Engineering a Minibinder for a Bacillaceae M20 Family Metallopeptidase

The target is an M20 family metallopeptidase from Bacillaceae, or possibly one domain of it: MARKSTTLTELNAIMKRCSEISAVRYVSPTIHPGFKIVVAIDLHTSQGTKQFTITNNPDENFELTKAVNEYLDGLEAVK

The starting design is an 82-residue minibinder: SDEEEFVGEIEIENPGDLLTEKEAIKEAKKYLKKNVSKSDAEEILSKIKIAIYLLRENAPKGKAVIRFSAKTKLVKFKFEKA

Here is the predicted structure of the unmutated complex.
């Protein structure tokens, strides 16, 4: 349908997962008022900062939670 | 990328401490009163409370920073692992 933001339950799980991954130094979520709670998640990693956002994202089917978790899967696999 | 203009910043030490939450909200209200309408302040404050809740769940010890924007009403936060 449309771009999918991250729910609070999903964000809580992402933050918990990131706390267990040594390559992730910290997580910086962005919360917007209105119907969307989480519109961006920045991961500060040993490889640099990776930014995920639904705002102005050209992928009309972008799923924020899925994108973040796929990136984290990659970080864990490279290790 | 282009950084959002953030009007206020709150440092929170040991977010798991309930007293710390109360002081952070008081400080946020102080900054918001100077810079935004009451309606916008309530919207931003509700998101600051969500950020504090998530910080207590995931980073109860350590330091966290919450930043908020009067222009976009965005709330961004980060925490350092303990």
């Amino acid at each position: 349908m449309a771009r999918k933001s991250t729910t609070l339950t999903e964000l809580n799980a992402i933050m918990k997962r990131c706390s267990e991954i040594s390559a992730v130094r910290y997580v910086s979520p962005t919360i917007h008022p209105g119907f969307k709670i989480v519109v961006a998640i920045d991961l500060h990693t040993s490889q640099g900062t990776k930014q995920f956002t639904i705002t102005n994202n050209p992928d009309e089917n972008f799923e924020l939670t899925k994108a973040v978790n796929e990136y984290l899967d990659g970080l864990e696999a490279v290790k | 990328s282009d950084e959002e203009e953030f009007v206020g910043e709150i440092e929170i030490e040991n977010p798991g401490d309930l007293l710390t939450e109360k002081e952070a909200i008081k400080e946020a209200k102080k900054y918001l009163k100077k810079n935004v309408s009451k309606s916008d302040a309530e919207e931003i404050l509700s998101k600051i409370k969500i950020a504090i809740y998530l910080l207590r769940e995931n980073a109860p010890k350590g330091k966290a920073v919450i930043r908020f924007s009067a222009k976009t009403k965005l709330v961004k936060f980060k925490f350092e692992k303990a």

The site on the target combines a helix, running through L8, L11, N12, M15 and K16 to S19, with a strand from R25 to H32. Beyond the strand lie a loop at P33 and G34 and further strand residues K36, V39 and D42. All structures and binding outcomes here are computed, not measured.

The starting design has no reliably predicted position on the target. It serves as the current lead until a candidate outranks it. Each candidate is made from the lead, and swaps always refer to binder residues.

Candidate 1. With I50R/K76P, the binder is predicted to hold the target less firmly, and the swaps are dropped. Arginine adds charge to binder helix 3, while proline removes a backbone hydrogen-bond donor from binder strand 3. Neither design docks reliably, so contacts cannot explain the result.

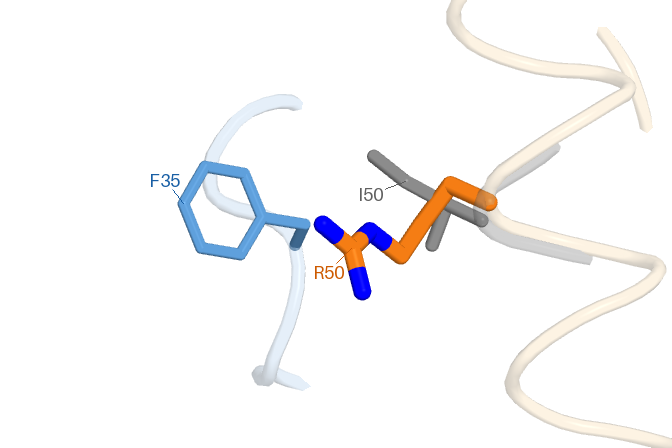
I50R near target F35, with the old binder laid onto the new pose, the old side chain gray, the new one orange and the target residue blue. Only one of the repeated predictions is pictured each time, with dashes for its possible hydrogen bonds; the text goes by what most predictions agree on, which may be fewer bonds.

Candidate 2. E43D/L54F/K81L weakens predicted affinity, and the starting design stays. The swaps shorten an acid and enlarge a hydrophobic residue in helix 3, and remove a charge near the binder's C terminus. Placement remains uncertain, leaving the cause open.

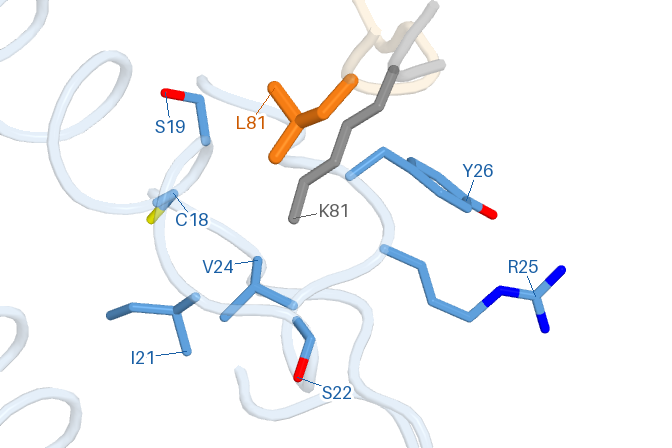
K81L near target C18, S19, I21, V24 and R25.

Candidate 3. The effect of V75F/K76V on modelled binding is negative, so the lead is unchanged. Making strand 3 more hydrophobic in this way yields no dependable interface to interpret.

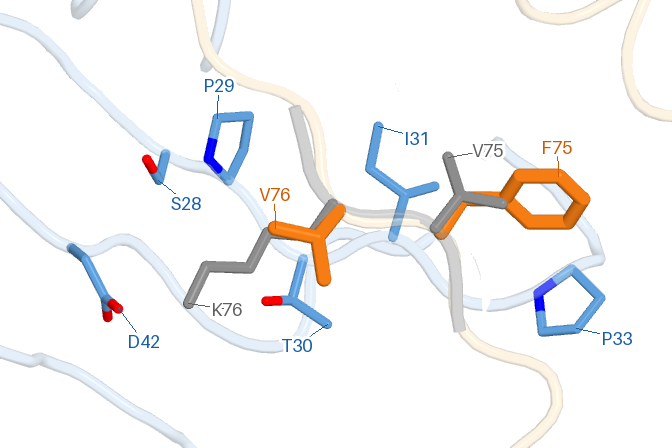
V75F/K76V beside target S28 to I31, P33 and D42.

Candidate 4. With K47L, the design is predicted to rank far above the current lead as a binder, and replaces it. A defined complex now appears, with the helix 3 leucine against target I31, H32, P33 and K36. Leucine plausibly suits this largely nonpolar patch, where lysine would bring a positive charge close to target K36.

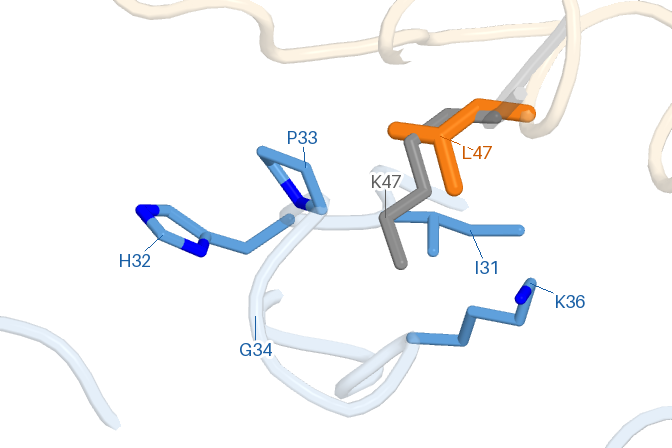
K47L beside target I31 to G34 and K36.

Candidate 5. With F77Y/K78W in place, predicted binding falls sharply, and the pair is discarded. In the lead, binder F77 touches target M15, P29 and I31 and pairs its backbone with P29, while binder K78 rests on target Y26 and S28. The candidate loses its defined placement. An added hydroxyl or a bulky indole may disturb the strand pairing, but their effects cannot be separated.

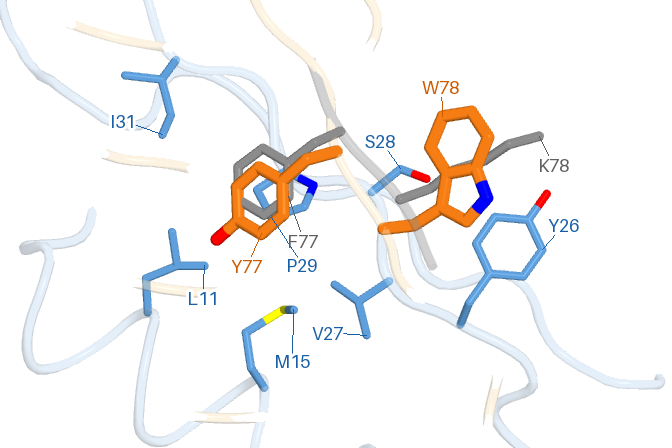
F77Y/K78W near target M15, Y26, S28, P29 and I31.

Candidate 6. With K76I/K78Q, the binder is expected to grip less firmly, and the lead stands. In strand 3, position 76 trades a salt bridge with target D42 for packing on T30, and position 78 loses target Y26. Binder L47 also loses target H32. These losses apparently outweigh a new salt bridge from binder E57 to target K16.

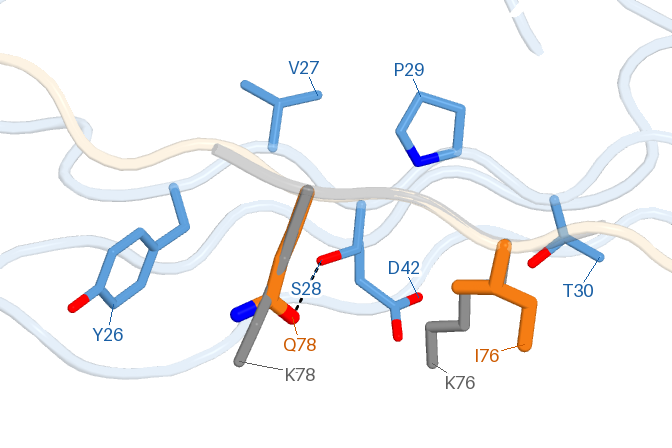
K76I/K78Q near target Y26, S28, T30 and D42.

Candidate 7. L47K/L74A/V75L greatly weakens computed affinity and is rejected. The restored lysine keeps only target P33 from the leucine's patch. Alanine at 74 touches target P33 instead of T30 and H32, while position 75 retains its backbone hydrogen bond to target I31. The loss agrees with candidate 4, although the strand swaps may contribute.

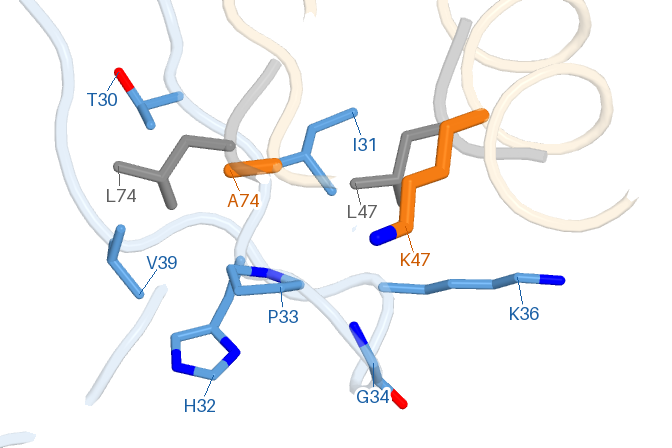
L47K/L74A near target T30 to G34, K36 and V39.

Candidate 8. The predicted effect of L47D on binding is negative, so leucine stays. Aspartate still touches target I31 and P33 and gains hydrogen bonds to the backbone of G34 and F35, but loses H32 and K36. The new bonds probably fail to repay the cost of drawing a charged group out of water.

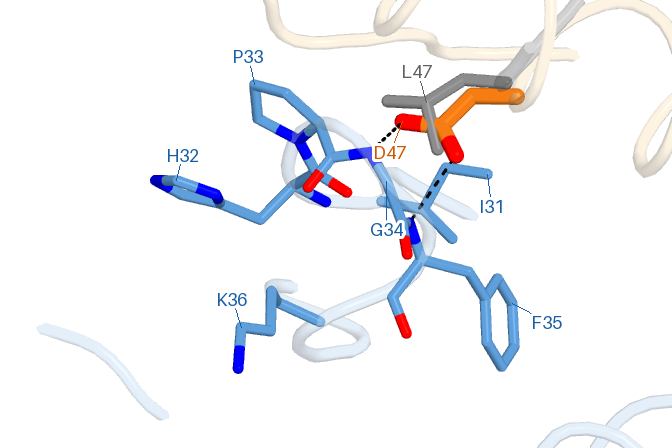
L47D beside target I31 to K36.

Candidate 9. With S46T/L54V/K73R, the design ranks below the current lead in predicted binding and is set aside. In helix 3, threonine loses a marginal contact with target K36, and the shorter valine keeps target L11 and M15 but loses N12. Arginine at 73 only grazes target P33, where lysine packs. Binder N58 and F77 also lose packing on target K16 and M15, respectively, suggesting a looser fit along the target helix.

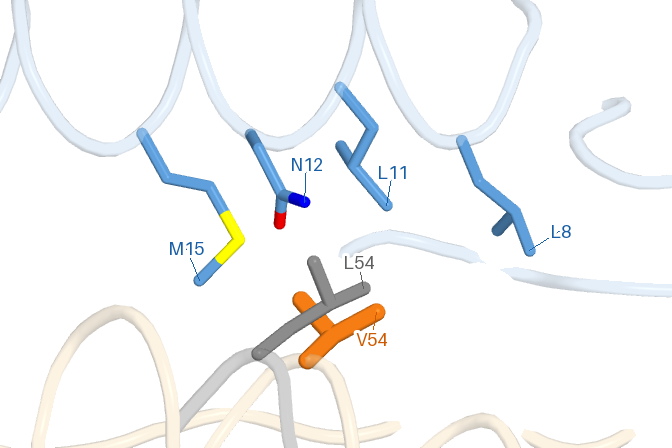
L54V beside target L8, L11, N12 and M15.

Candidate 10. With I50R/N58G/L74Y in place, modelled binding falls steeply, and the lead is retained. In the lead, binder I50 touches target L8, binder N58 hydrogen-bonds to target N12 and the K16 backbone, and binder L74 lies on target T30 and H32. The candidate has no reliable placement. A charge beside a leucine and a helix-weakening glycine are both possible causes.

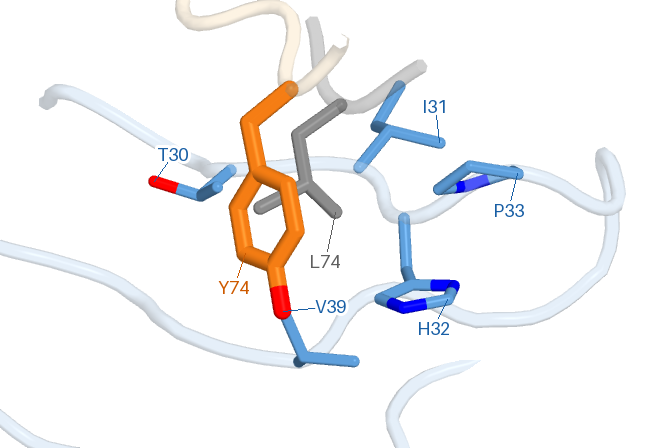
L74Y near target T30 to P33 and V39.

Candidate 11. With L47I/K78Y, the binder is predicted to hold the target about as firmly, so the lead does not change. Isoleucine keeps target I31, P33 and K36, though not H32, and tyrosine meets target Y26 and S28 as lysine does. Position 47 appears to tolerate another aliphatic side chain of the same size.

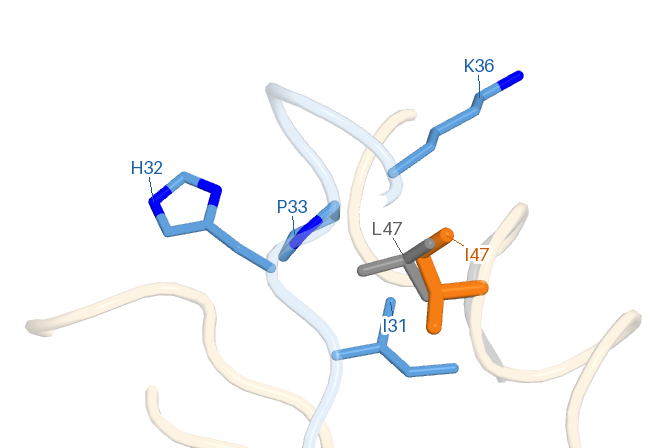
L47I beside target I31, H32, P33 and K36.

Candidate 12. N58H/A59F improves predicted affinity, and both swaps are carried forward. Histidine preserves the asparagine's hydrogen bond to target N12 and its packing on M15 and K16, while bonding to the backbone of N12 instead of K16. In the following binder loop, phenylalanine reaches target M15, C18, S19 and V27, where alanine has no lasting contact. Covering this surface is an attractive explanation, but neither swap is tested alone, and binder E43, I44 and V75 also gain contacts at the target's P33–G34 loop.

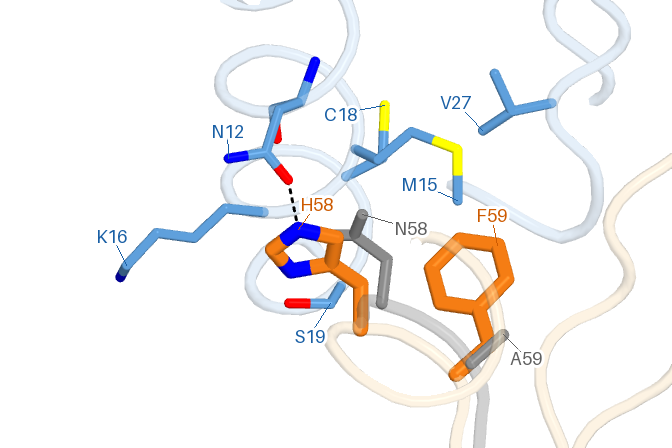
N58H/A59F near target N12, M15, K16, C18, S19 and V27.

Candidate 13. The effect of E43Y/S46E/L74Y on computed binding is negative, and the swaps are dropped. Tyrosine at 43 keeps target P33 but loses G34, and position 46 still only brushes target K36. Tyrosine at 74 adds target P33 and V39, yet binder I44 and V75 both lose target P33. The larger rings may unsettle packing around that loop.

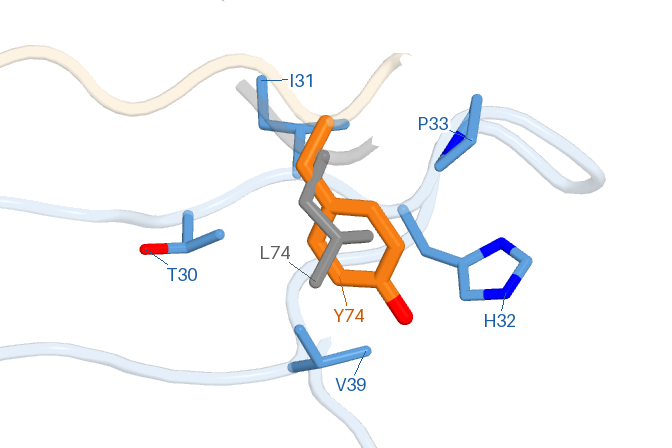
L74Y beside target T30, H32, P33 and V39.

Candidate 14. With I10L/E43D/I44V, the design is expected to rank above the current lead as a binder, and takes its place. Aspartate at 43 keeps target P33 and G34 and adds a salt bridge to K36. Valine at 44 maintains contact with target P33, while position 10, in binder strand 1, has no steady target contact before or after. The salt bridge is a plausible source of the gain, though no candidate isolates it.

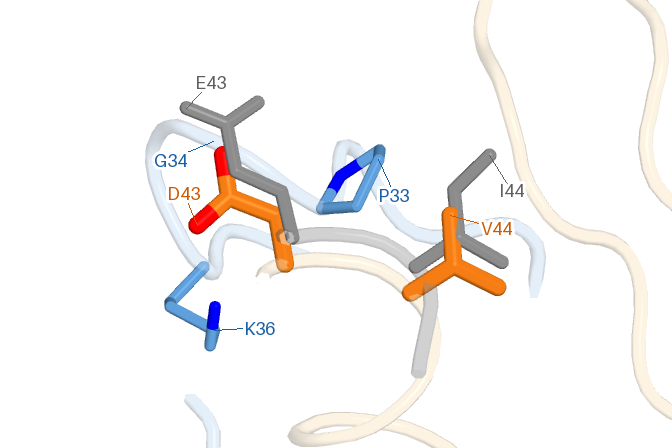
E43D/I44V beside target P33, G34 and K36.

Candidate 15. With K26R/K78R in place, predicted binding drops greatly, and the lead stands. Binder position 26, in helix 2, has no lasting target contact in either form. Arginine at 78 keeps target Y26 and adds S28, but binder D43 and V44 lose their packing on the target's P33–G34 loop. Binder I50, K73 and F77 gain contacts, suggesting a shift to a less favorable seating.

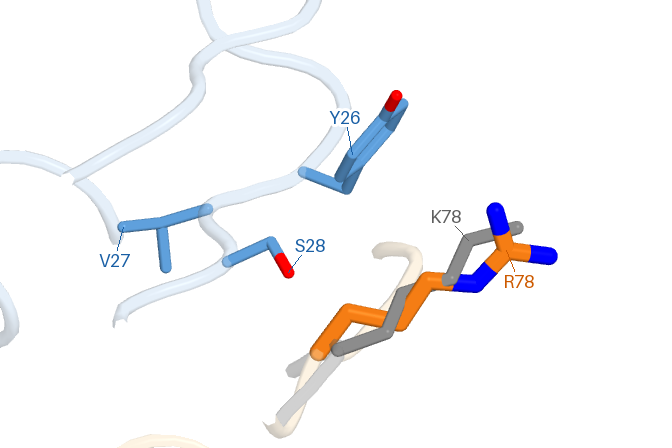
K78R beside target Y26, V27 and S28.

Candidate 16. With H58W/L74S/F79R, the modelled binder holds the target far less firmly and is discarded. It no longer docks reliably. Tryptophan may not reproduce the histidine's hydrogen bonds to target N12, and serine offers little to cover target T30, H32 and V39. Arginine replaces a strand 3 ring that rests on the nonpolar target residues M15 and P29. Any of these could contribute.

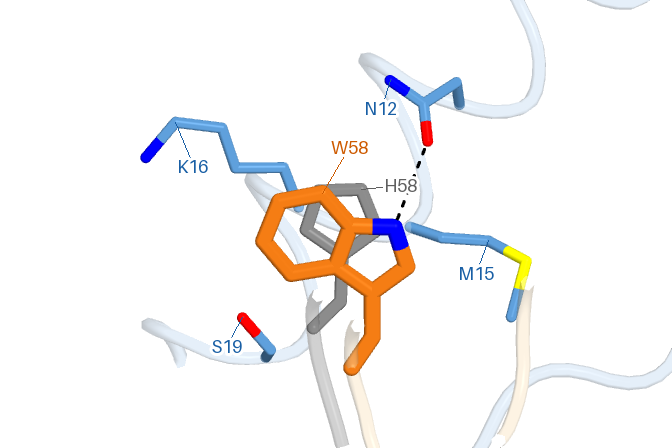
H58W near target N12, M15, K16 and S19.

Candidate 17. L74I/K78R sharply weakens predicted affinity and is not kept. Isoleucine retains target H32 but loses T30 and V39, and position 78 moves from target Y26 to S28. Binder D43 and V44 lose the same loop packing as in candidate 15. This casts suspicion on the shared K78R, although it is never tested alone.

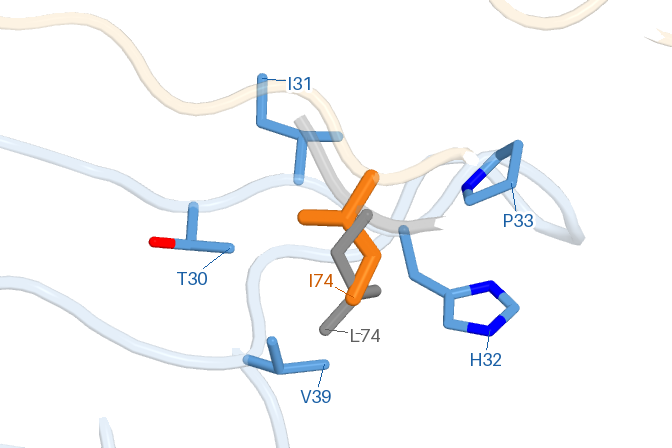
L74I near target T30 to P33 and V39.

The best design overall is candidate 14, which carries I10L/E43D/I44V/K47L/N58H/A59F. It has a confidently modelled interface and is predicted to bind far better than the start.

Its sequence is: SDEEEFVGELEIENPGDLLTEKEAIKEAKKYLKKNVSKSDAEDVLSLIKIAIYLLREHFPKGKAVIRFSAKTKLVKFKFEKA

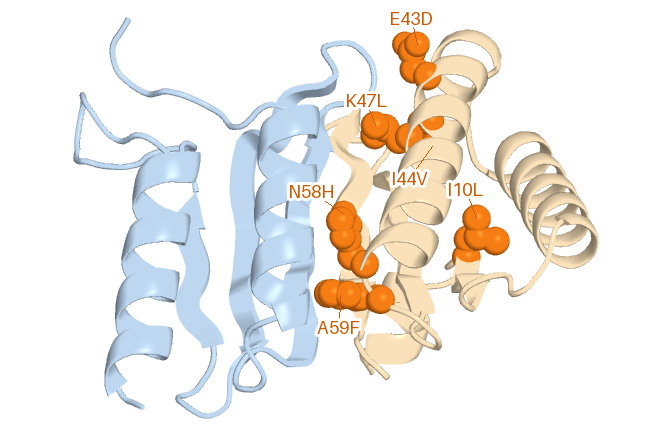
The final complex, with the target pale blue, the binder pale orange and side chains that differ from the start as orange spheres.

The predictions favor a binder that pairs with the target strand and covers the nonpolar surfaces beside it. The clearest preference is an aliphatic residue at binder position 47, leucine or probably isoleucine, against target I31 and P33. Nearby, the favored design has a short acid at 43 for target K36 and a small hydrophobic residue at 44. Along the target helix it uses leucine at 54, a hydrogen-bonding histidine at 58 and an aromatic ring at 59, all touching target M15.

In binder strand 3, V75, F77 and F79 form backbone hydrogen bonds with target I31, P29 and V27, respectively, and add hydrophobic packing. Binder L74 covers target T30, H32 and V39, binder K78 and E80 rest on target Y26, and binder K81 bonds to the target backbone at C18, I21, V24 and R25.

The predictions disfavor either charge at binder position 47. Combined swaps also suggest, less certainly, avoiding arginine at 78, a shorter side chain at 54, and replacement of L74, F77 or F79. A new contact appears to be worth little when it comes at the cost of packing elsewhere.